Substitutions in a nanobody against Arabidopsis vesicle-fusing ATPase

The nanobody covers a mostly helical surface of the Arabidopsis vesicle-fusing ATPase, where hydrophobic side chains lie among polar and charged ones and adjoining loops extend the site. All structures and binding outcomes here are computed, with none measured.

Target: MAGARSKADVTSPLRYDERLRILEAATEKMRKEGALDSNLNLGVIASRTVNYDRPELELLVRLAQGNALSTQLLRKRGDPTTEGLKLTIGDFTSAMVDVKPASENESSSSSP

Starting nanobody: QVQLQESGGGLVQPGGSLRLSCAASGRISIFSVMGWFRQAPGKGREFVASILYLGSFTDYTDSVKGRFTISRDNAKNTMYLQMNNLKPEDTATYYCARLDYGIFEPPTIKEEHWGQGTQVTVSS

Predicted starting complex, target first:
Amino acid sequence: MAGARSKADVTSPLRYDERLRILEAATEKMRKEGALDSNLNLGVIASRTVNYDRPELELLVRLAQGNALSTQLLRKRGDPTTEGLKLTIGDFTSAMVDVKPASENESSSSSP
Amino acid sequence: QVQLQESGGGLVQPGGSLRLSCAASGRISIFSVMGWFRQAPGKGREFVASILYLGSFTDYTDSVKGRFTISRDNAKNTMYLQMNNLKPEDTATYYCARLDYGIFEPPTIKEEHWGQGTQVTVSS
Repeated sequence: MAGARSKADVTSPLRYDERLRILEAATEKMRKEGALDSNLNLGVIASRTVNYDRPELELLVRLAQGNALSTQLLRKRGDPTTEGLKLTIGDFTSAMVDVKPASENESSSSSP
Repeated sequence: QVQLQESGGGLVQPGGSLRLSCAASGRISIFSVMGWFRQAPGKGREFVASILYLGSFTDYTDSVKGRFTISRDNAKNTMYLQMNNLKPEDTATYYCARLDYGIFEPPTIKEEHWGQGTQVTVSS
């Protein structure tokens, strides 16, 4: 019974508070090190990620990190460093272009 | 232990085109920023263009915007730089790089992988 209930819970859409907790956990170390832009509101990101599951939210953070690092390379003129790097709302917005909810896409595809 | 090999450099007249390739082998991280850098004689290395291994985000230094296009073919573990309308100031050794980063921690470069460079010479 526990396995079936766990499987059903995995397939249910995450609520806003669950998505926020995942985003906060994934960025906690960055927050502690001062690497989150002061205008980055994870609540806004959570509201914009309806139907994302945990792996998709974690991938979103990882791609946002990549976007931030790429911007740093331009600013530092090819000296790759994390000094002064901050994760911004724009990094997340750019990452959302590439990370789409599989459950929403799968549902849309099977619904002709 | 990632190895990168650039190819496609050469001598070209102003206004000409070249396509650089960067083939990667070994253990490839999918969480990496891939990029092209260049170094002209007597100058420091400068950023040219970047692309994520996963995702569509690309970036370019201003002097190459509209002339250079970075792309990738992940099935071949190869990154490309299409260079059009080449100018004498584009003359440099071009290096490809992959910068692997850590998950869920301050964005730090965990590993840097660099090619050995390919020469691009633009002269009339």

Numbering is sequential along each chain, not an antibody scheme. Residues belong to the binder unless marked as the target's. Each mutant is built on and compared with the current lead, initially the starting nanobody.

Problem: Classify F104L as predicted to enhance, reduce or leave affinity unchanged.

Solution: Predicted neutral. In CDR3, F104 rests against target A26, E58, V61 and R62 and makes a backbone hydrogen bond to target Q65. Leucine only grazes the last two, so the ring seems dispensable. The lead stays.

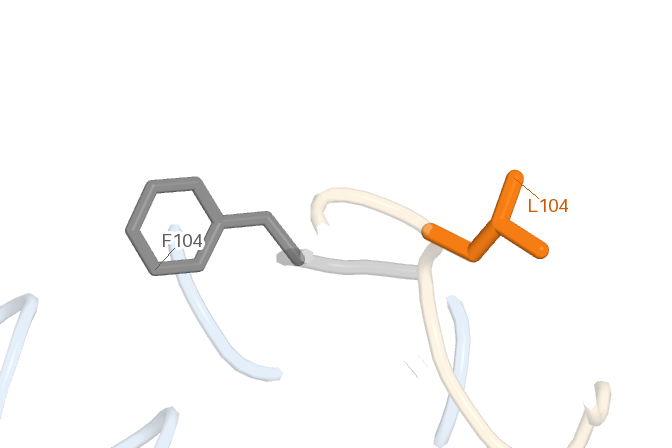
F104L, with the old binder overlaid on the new pose: old side chain gray, new orange, and target residues blue, though none is near enough to appear here. Only one of the repeated predictions is pictured each time, with dashes for its possible hydrogen bonds; the text follows the consensus of the predictions, so the two can differ.

Problem: Quick question: is L52S predicted to improve binding?

Solution: No, predicted binding is worse. This CDR2 leucine lies against target G66. Serine instead hydrogen-bonds to target D98, apparently a poor trade for covering the flat patch that glycine leaves on a helix.

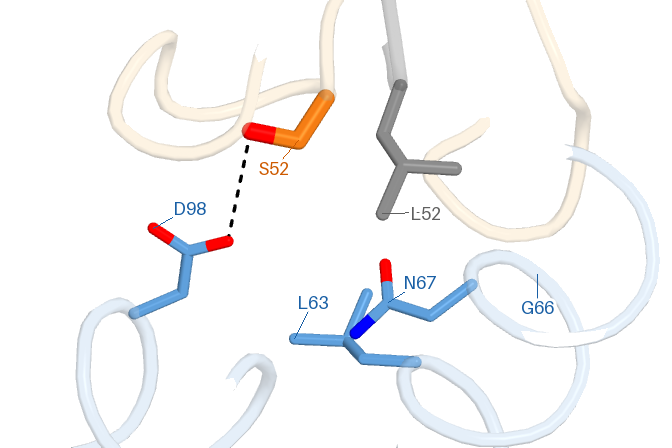
L52S with target L63, G66, N67 and D98.

Problem: Does G55S reduce predicted binding?

Solution: Yes, it does. G55 in CDR2 only brushes target D98, while serine hydrogen-bonds to it. The contacts do not explain the decline; the loop may need glycine's backbone freedom.

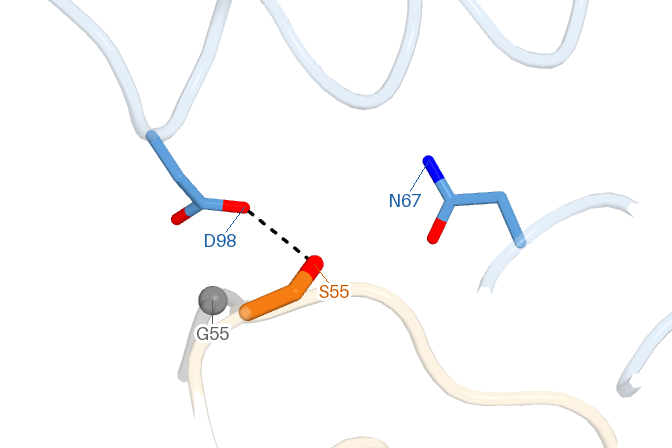
G55S with target N67 and D98.

Problem: What is the expected outcome of G55N?

Solution: Probably greatly diminished binding. Asparagine touches target L63 and hydrogen-bonds to target D98, but the bonds from S50 to target S70 and from the S56 backbone to target D98 disappear. A side chain here seems to unsettle CDR2.

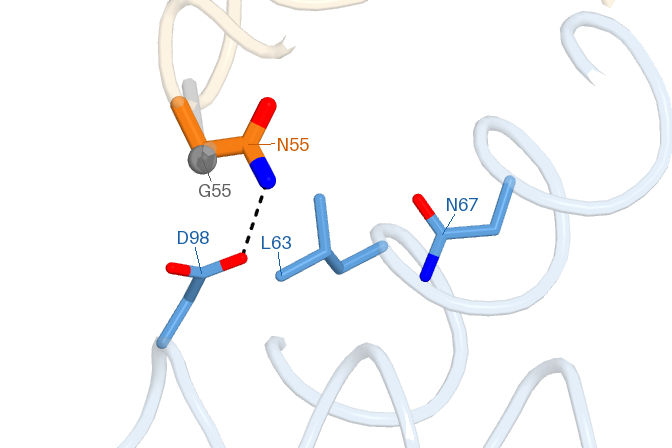
G55N with target L63, N67 and D98.

Problem: Classify the predicted effect of L52Y on affinity.

Solution: Strongly affinity-reducing in the prediction. With tyrosine replacing the leucine over target G66, no reliable bound arrangement emerges. The ring may be too bulky for that space.

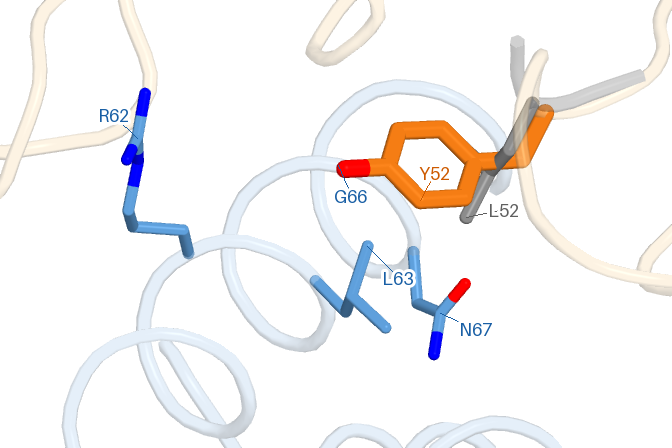
L52Y with target R62, L63, G66 and N67.

Problem: Is G55K+L99F+P107W predicted to bind better?

Solution: No, it is predicted to bind worse. In CDR3, F99 keeps leucine's contacts with target L73 and P80. W107 expands proline's contact with target L85 to a pocket including target M30, A35 and L87. K55 finds no stable partner, and S56 loses its backbone bond to target D98. Losing glycine may outweigh the added packing, but no substitution is isolated.

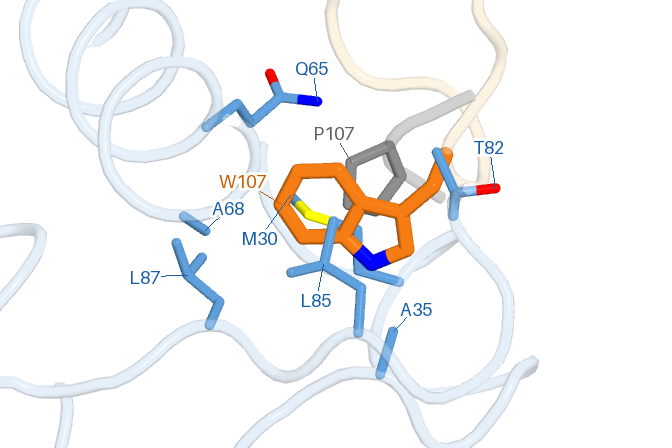
P107W with target M30, A35, Q65, A68, T82, L85 and L87.

Problem: Does I103Q+F104Y+E112I reduce predicted binding?

Solution: No, predicted binding holds. Within CDR3, Q103 keeps the contact with target R62, Y104 adds a hydrogen bond to target E58, and I112 sits closer against target P80. Lost contacts from L99 to target L73 and I109 to target L69 may offset these gains. The lead stays.

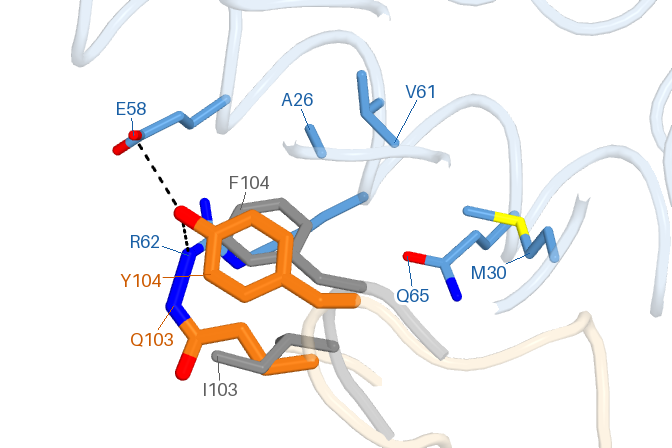
F104Y and I103Q with target A26, E58, V61 and R62.

Problem: What is the expected outcome of L54M?

Solution: Probably unchanged binding. L54 in CDR2 skims target L59 and L63. Flexible methionine settles against the latter, apparently too peripheral a gain to matter, and is not kept.

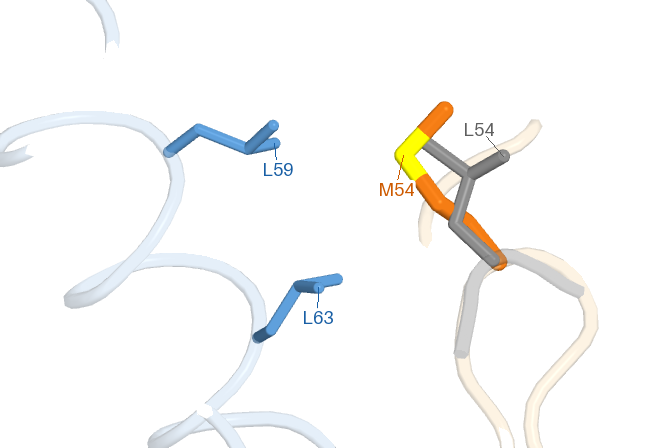
L54M with target L59 and L63.

Problem: Classify the predicted effect of F57R on affinity.

Solution: Predicted affinity-enhancing. F57 in CDR2 lies on target N67 and S70. Arginine keeps the latter contact and hydrogen-bonds to target T71 and the target N67 backbone, so its long, polar side chain seems to suit this polar stretch. In the framework, R45 gains a salt bridge to target D79 and F47 a backbone bond to target R77. This becomes the current lead.

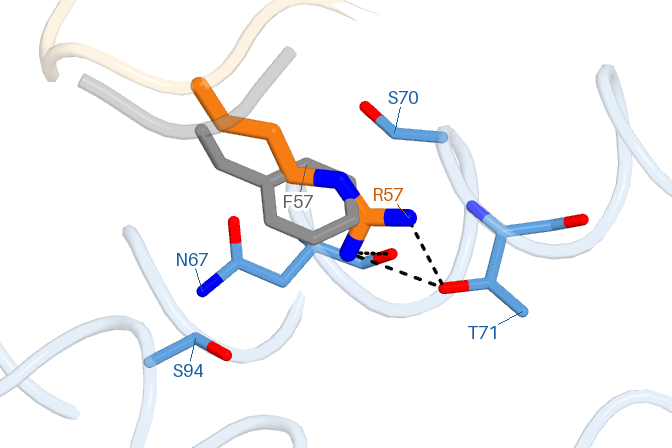
F57R with target N67, S70, T71 and S94.

Problem: Is E105D predicted to improve binding?

Solution: No, predicted binding stays about the same. Both acids at this CDR3 position form a salt bridge with target K29 and a backbone bond to target Q65, so shortening seems harmless. E105 stays.

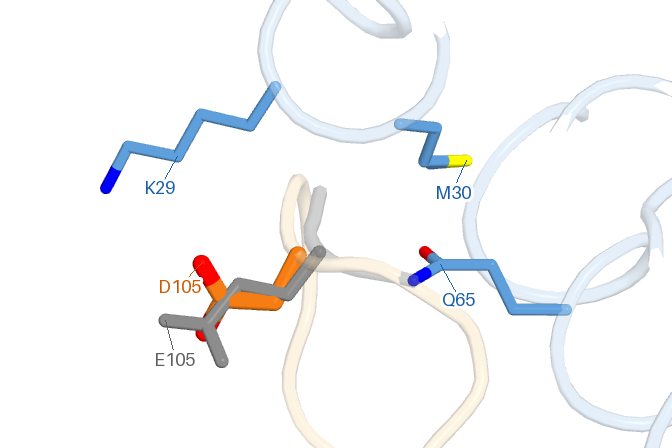
E105D with target K29, M30 and Q65.

Problem: Does T108S reduce predicted binding?

Solution: No, it increases it. Both residues at this CDR3 position only graze target T82, although R57 gains packing against target N67. The contacts offer little explanation. S108 joins the current lead.

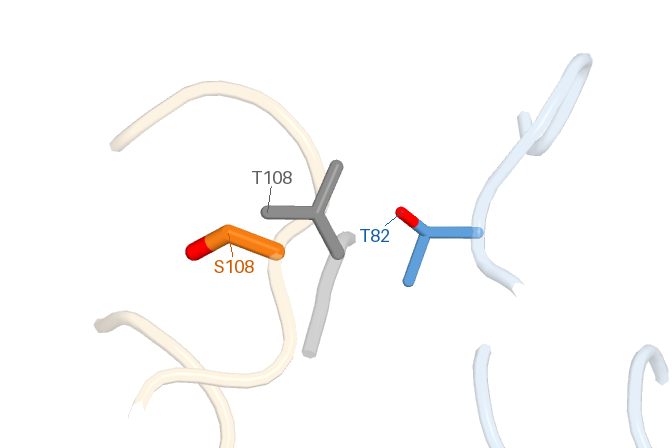
T108S with target T82.

Problem: What is the expected outcome of G55L+R57V+F104I?

Solution: Probably greatly diminished binding, with no dependable pose. The mutant removes the CDR2 glycine, arginine's hydrogen bonds to target N67 and T71, and the ring beside target R62. Earlier results cast suspicion on the first two, without separating them.

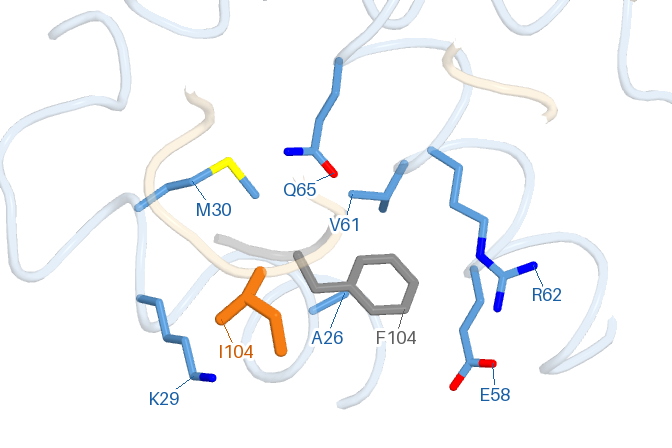
F104I, overlaid on the earlier design's pose, with target A26, E58, V61, R62 and Q65.

Problem: Classify the predicted effect of P106S on affinity.

Solution: Predicted affinity-reducing. P106 in CDR3 leans on target K29 and E33. Serine hydrogen-bonds to the glutamate but loses the lysine contact. In this loop context, the new bonds may not repay the loss of proline's packing and rigidity.

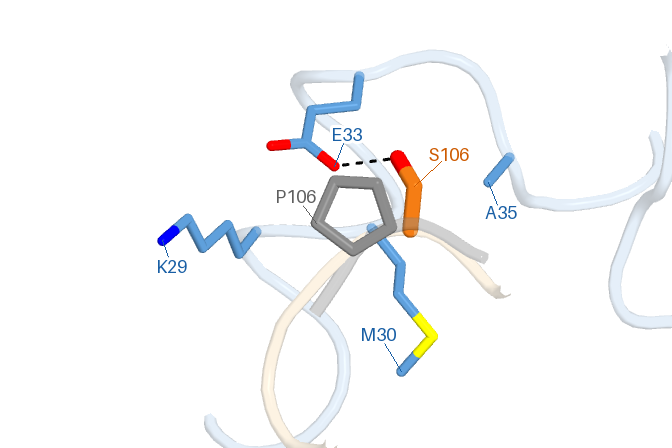
P106S with target K29, M30, E33 and A35.

Problem: Is E112T predicted to improve binding?

Solution: No, predicted binding is worse. Neither side chain holds a stable target contact. R57 loses packing against target N67 while other contacts appear, leaving the cause unclear.

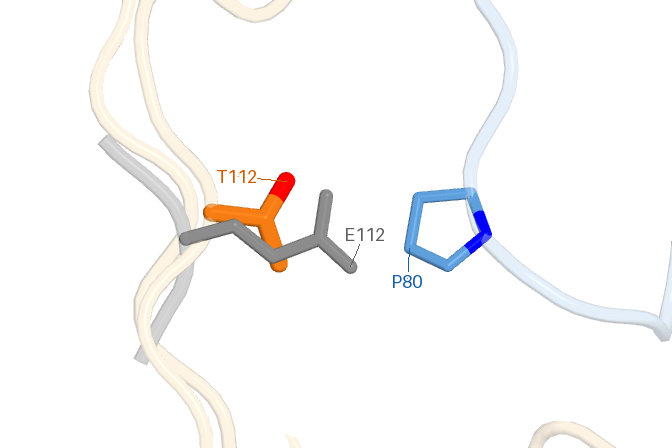
E112T with target P80.

Problem: Does E105G reduce predicted binding?

Solution: Yes, it reduces it. The backbone bond to target Q65 survives, but G102 loses its own bond to that residue and F104 leaves target A26 and E58. Since aspartate is tolerated, glycine may make CDR3 too loose or remove a useful charge.

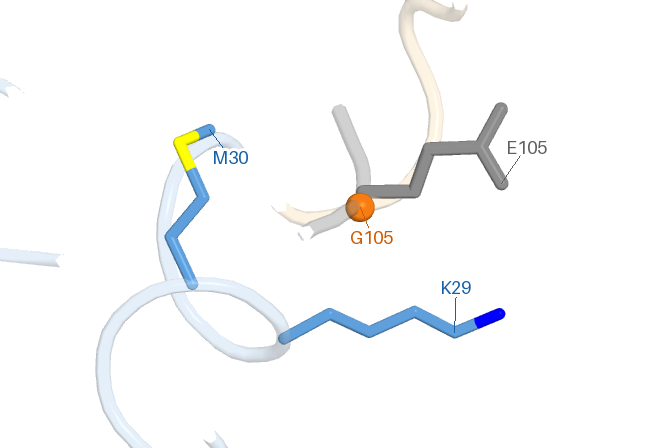
E105G with target K29 and M30.

Problem: What is the expected outcome of L99I+P106S+K110I?

Solution: Probably unchanged binding. I99 keeps target P80 but trades target L73 for L69, and S106 hydrogen-bonds to target E33. Further along CDR3, I110 packs against target T82, where lysine had no lasting partner. The other substitutions seem to offset the cost of P106S. The lead stays.

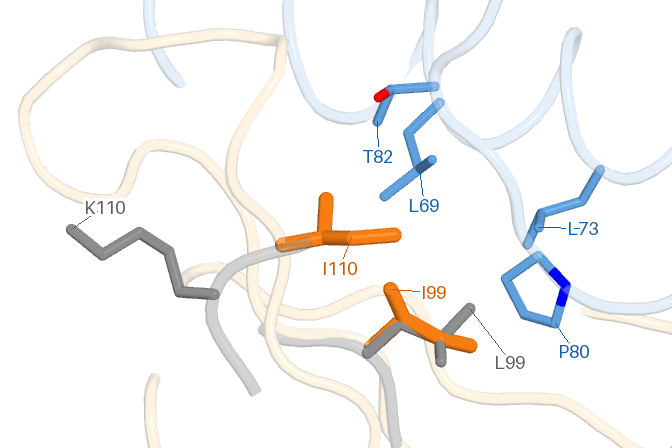
L99I and K110I with target L69, L73, P80 and T82.

Problem: Classify the predicted effect of P106S+P107L+K110I on affinity.

Solution: Predicted affinity-enhancing. S106 and I110 again meet target E33 and T82. P107 touched target A35, T82 and L85; leucine reaches into the largely hydrophobic pocket of target M30, A35, Q65, L85, K86 and L87, and its backbone bonds to target E33. Filling that pocket plausibly helps, though P107L is not tested alone. All three enter the current lead.

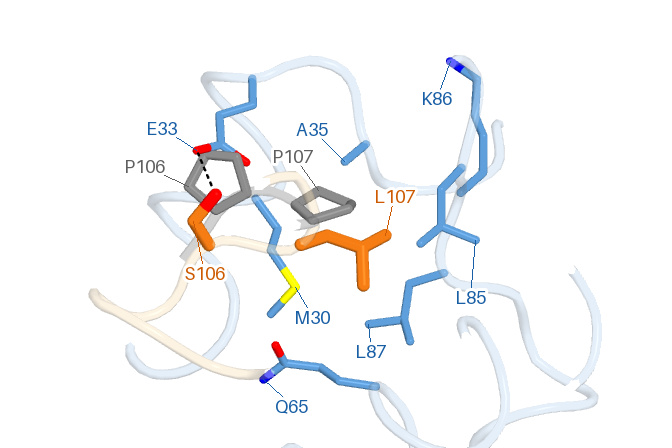
P107L and P106S with target M30, E33, A35, L85 and L87.

Problem: Is L107M predicted to improve binding?

Solution: No, predicted binding stays about the same. Methionine keeps leucine's pocket contacts and backbone bond, suggesting that either medium-sized hydrophobic side chain fits. L107 stays.

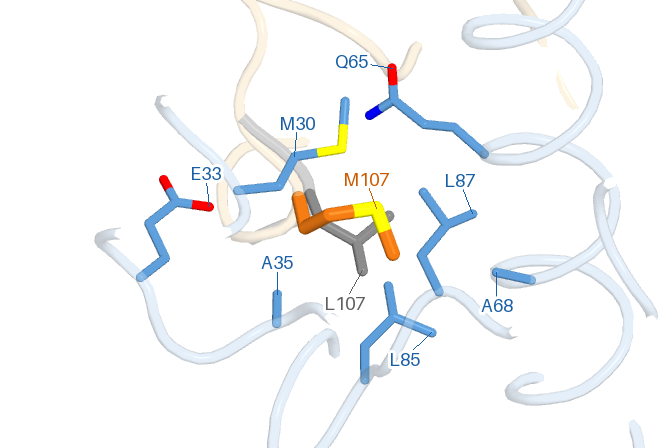
L107M with target M30, E33, A35, L85 and L87.

Problem: Does R57Y reduce predicted binding?

Solution: Yes, sharply. Tyrosine still hydrogen-bonds to target T71 but loses the bond to the target N67 backbone, and R45 loses its salt bridge to target D79. As with phenylalanine, a ring here seems to seat the framework less favorably. R57 stays.

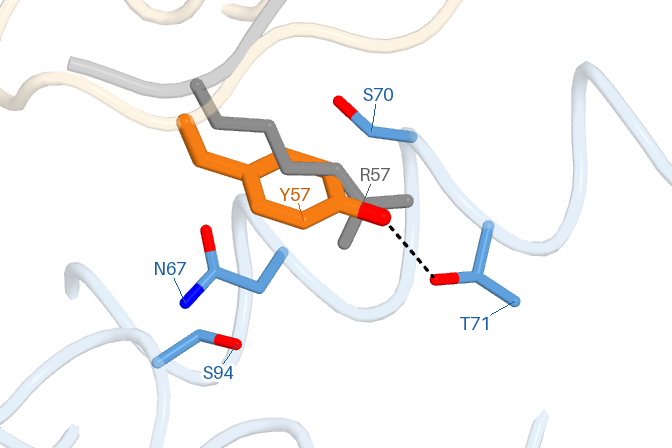
R57Y with target N67, S70, T71 and S94.

The best design carries F57R+P106S+P107L+T108S+K110I. It is predicted to bind far better than the starting nanobody, with a confidently modelled interface.

Final nanobody: QVQLQESGGGLVQPGGSLRLSCAASGRISIFSVMGWFRQAPGKGREFVASILYLGSRTDYTDSVKGRFTISRDNAKNTMYLQMNNLKPEDTATYYCARLDYGIFESLSIIEEHWGQGTQVTVSS

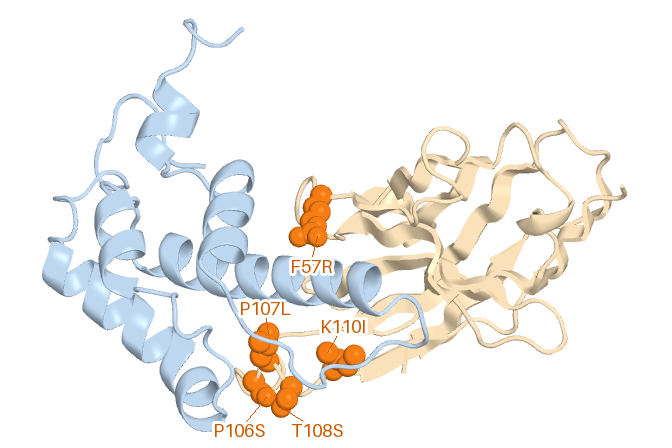
The whole final complex, with the target pale blue, the binder pale orange and side chains that differ from the start as orange spheres.

The predictions favor a binder that covers the target helix around G66 and L69 with V33, L52 and Y101, and target L73, L74 and P80 with hydrophobic F37, F47 and L99. In CDR2, they favor leucine at 52, glycine at 55, S56 bonded to target D98, and arginine at 57 reaching target N67 and T71, accompanied by the R45 salt bridge to target D79.

In CDR3, they favor serine at 108 and leucine or methionine at 107 in the pocket around target M30 and L85, together with S106 bonded to target E33 and I110 against target T82. Either acid serves at 105, and positions 54 and 104 allow some variation.

The predictions argue against serine or tyrosine at 52, any tested replacement of G55, a ring at 57, glycine at 105, threonine at 112 and P106S alone. Extra hydrogen bonds to target D98 bring no predicted benefit when they cost L52 or G55.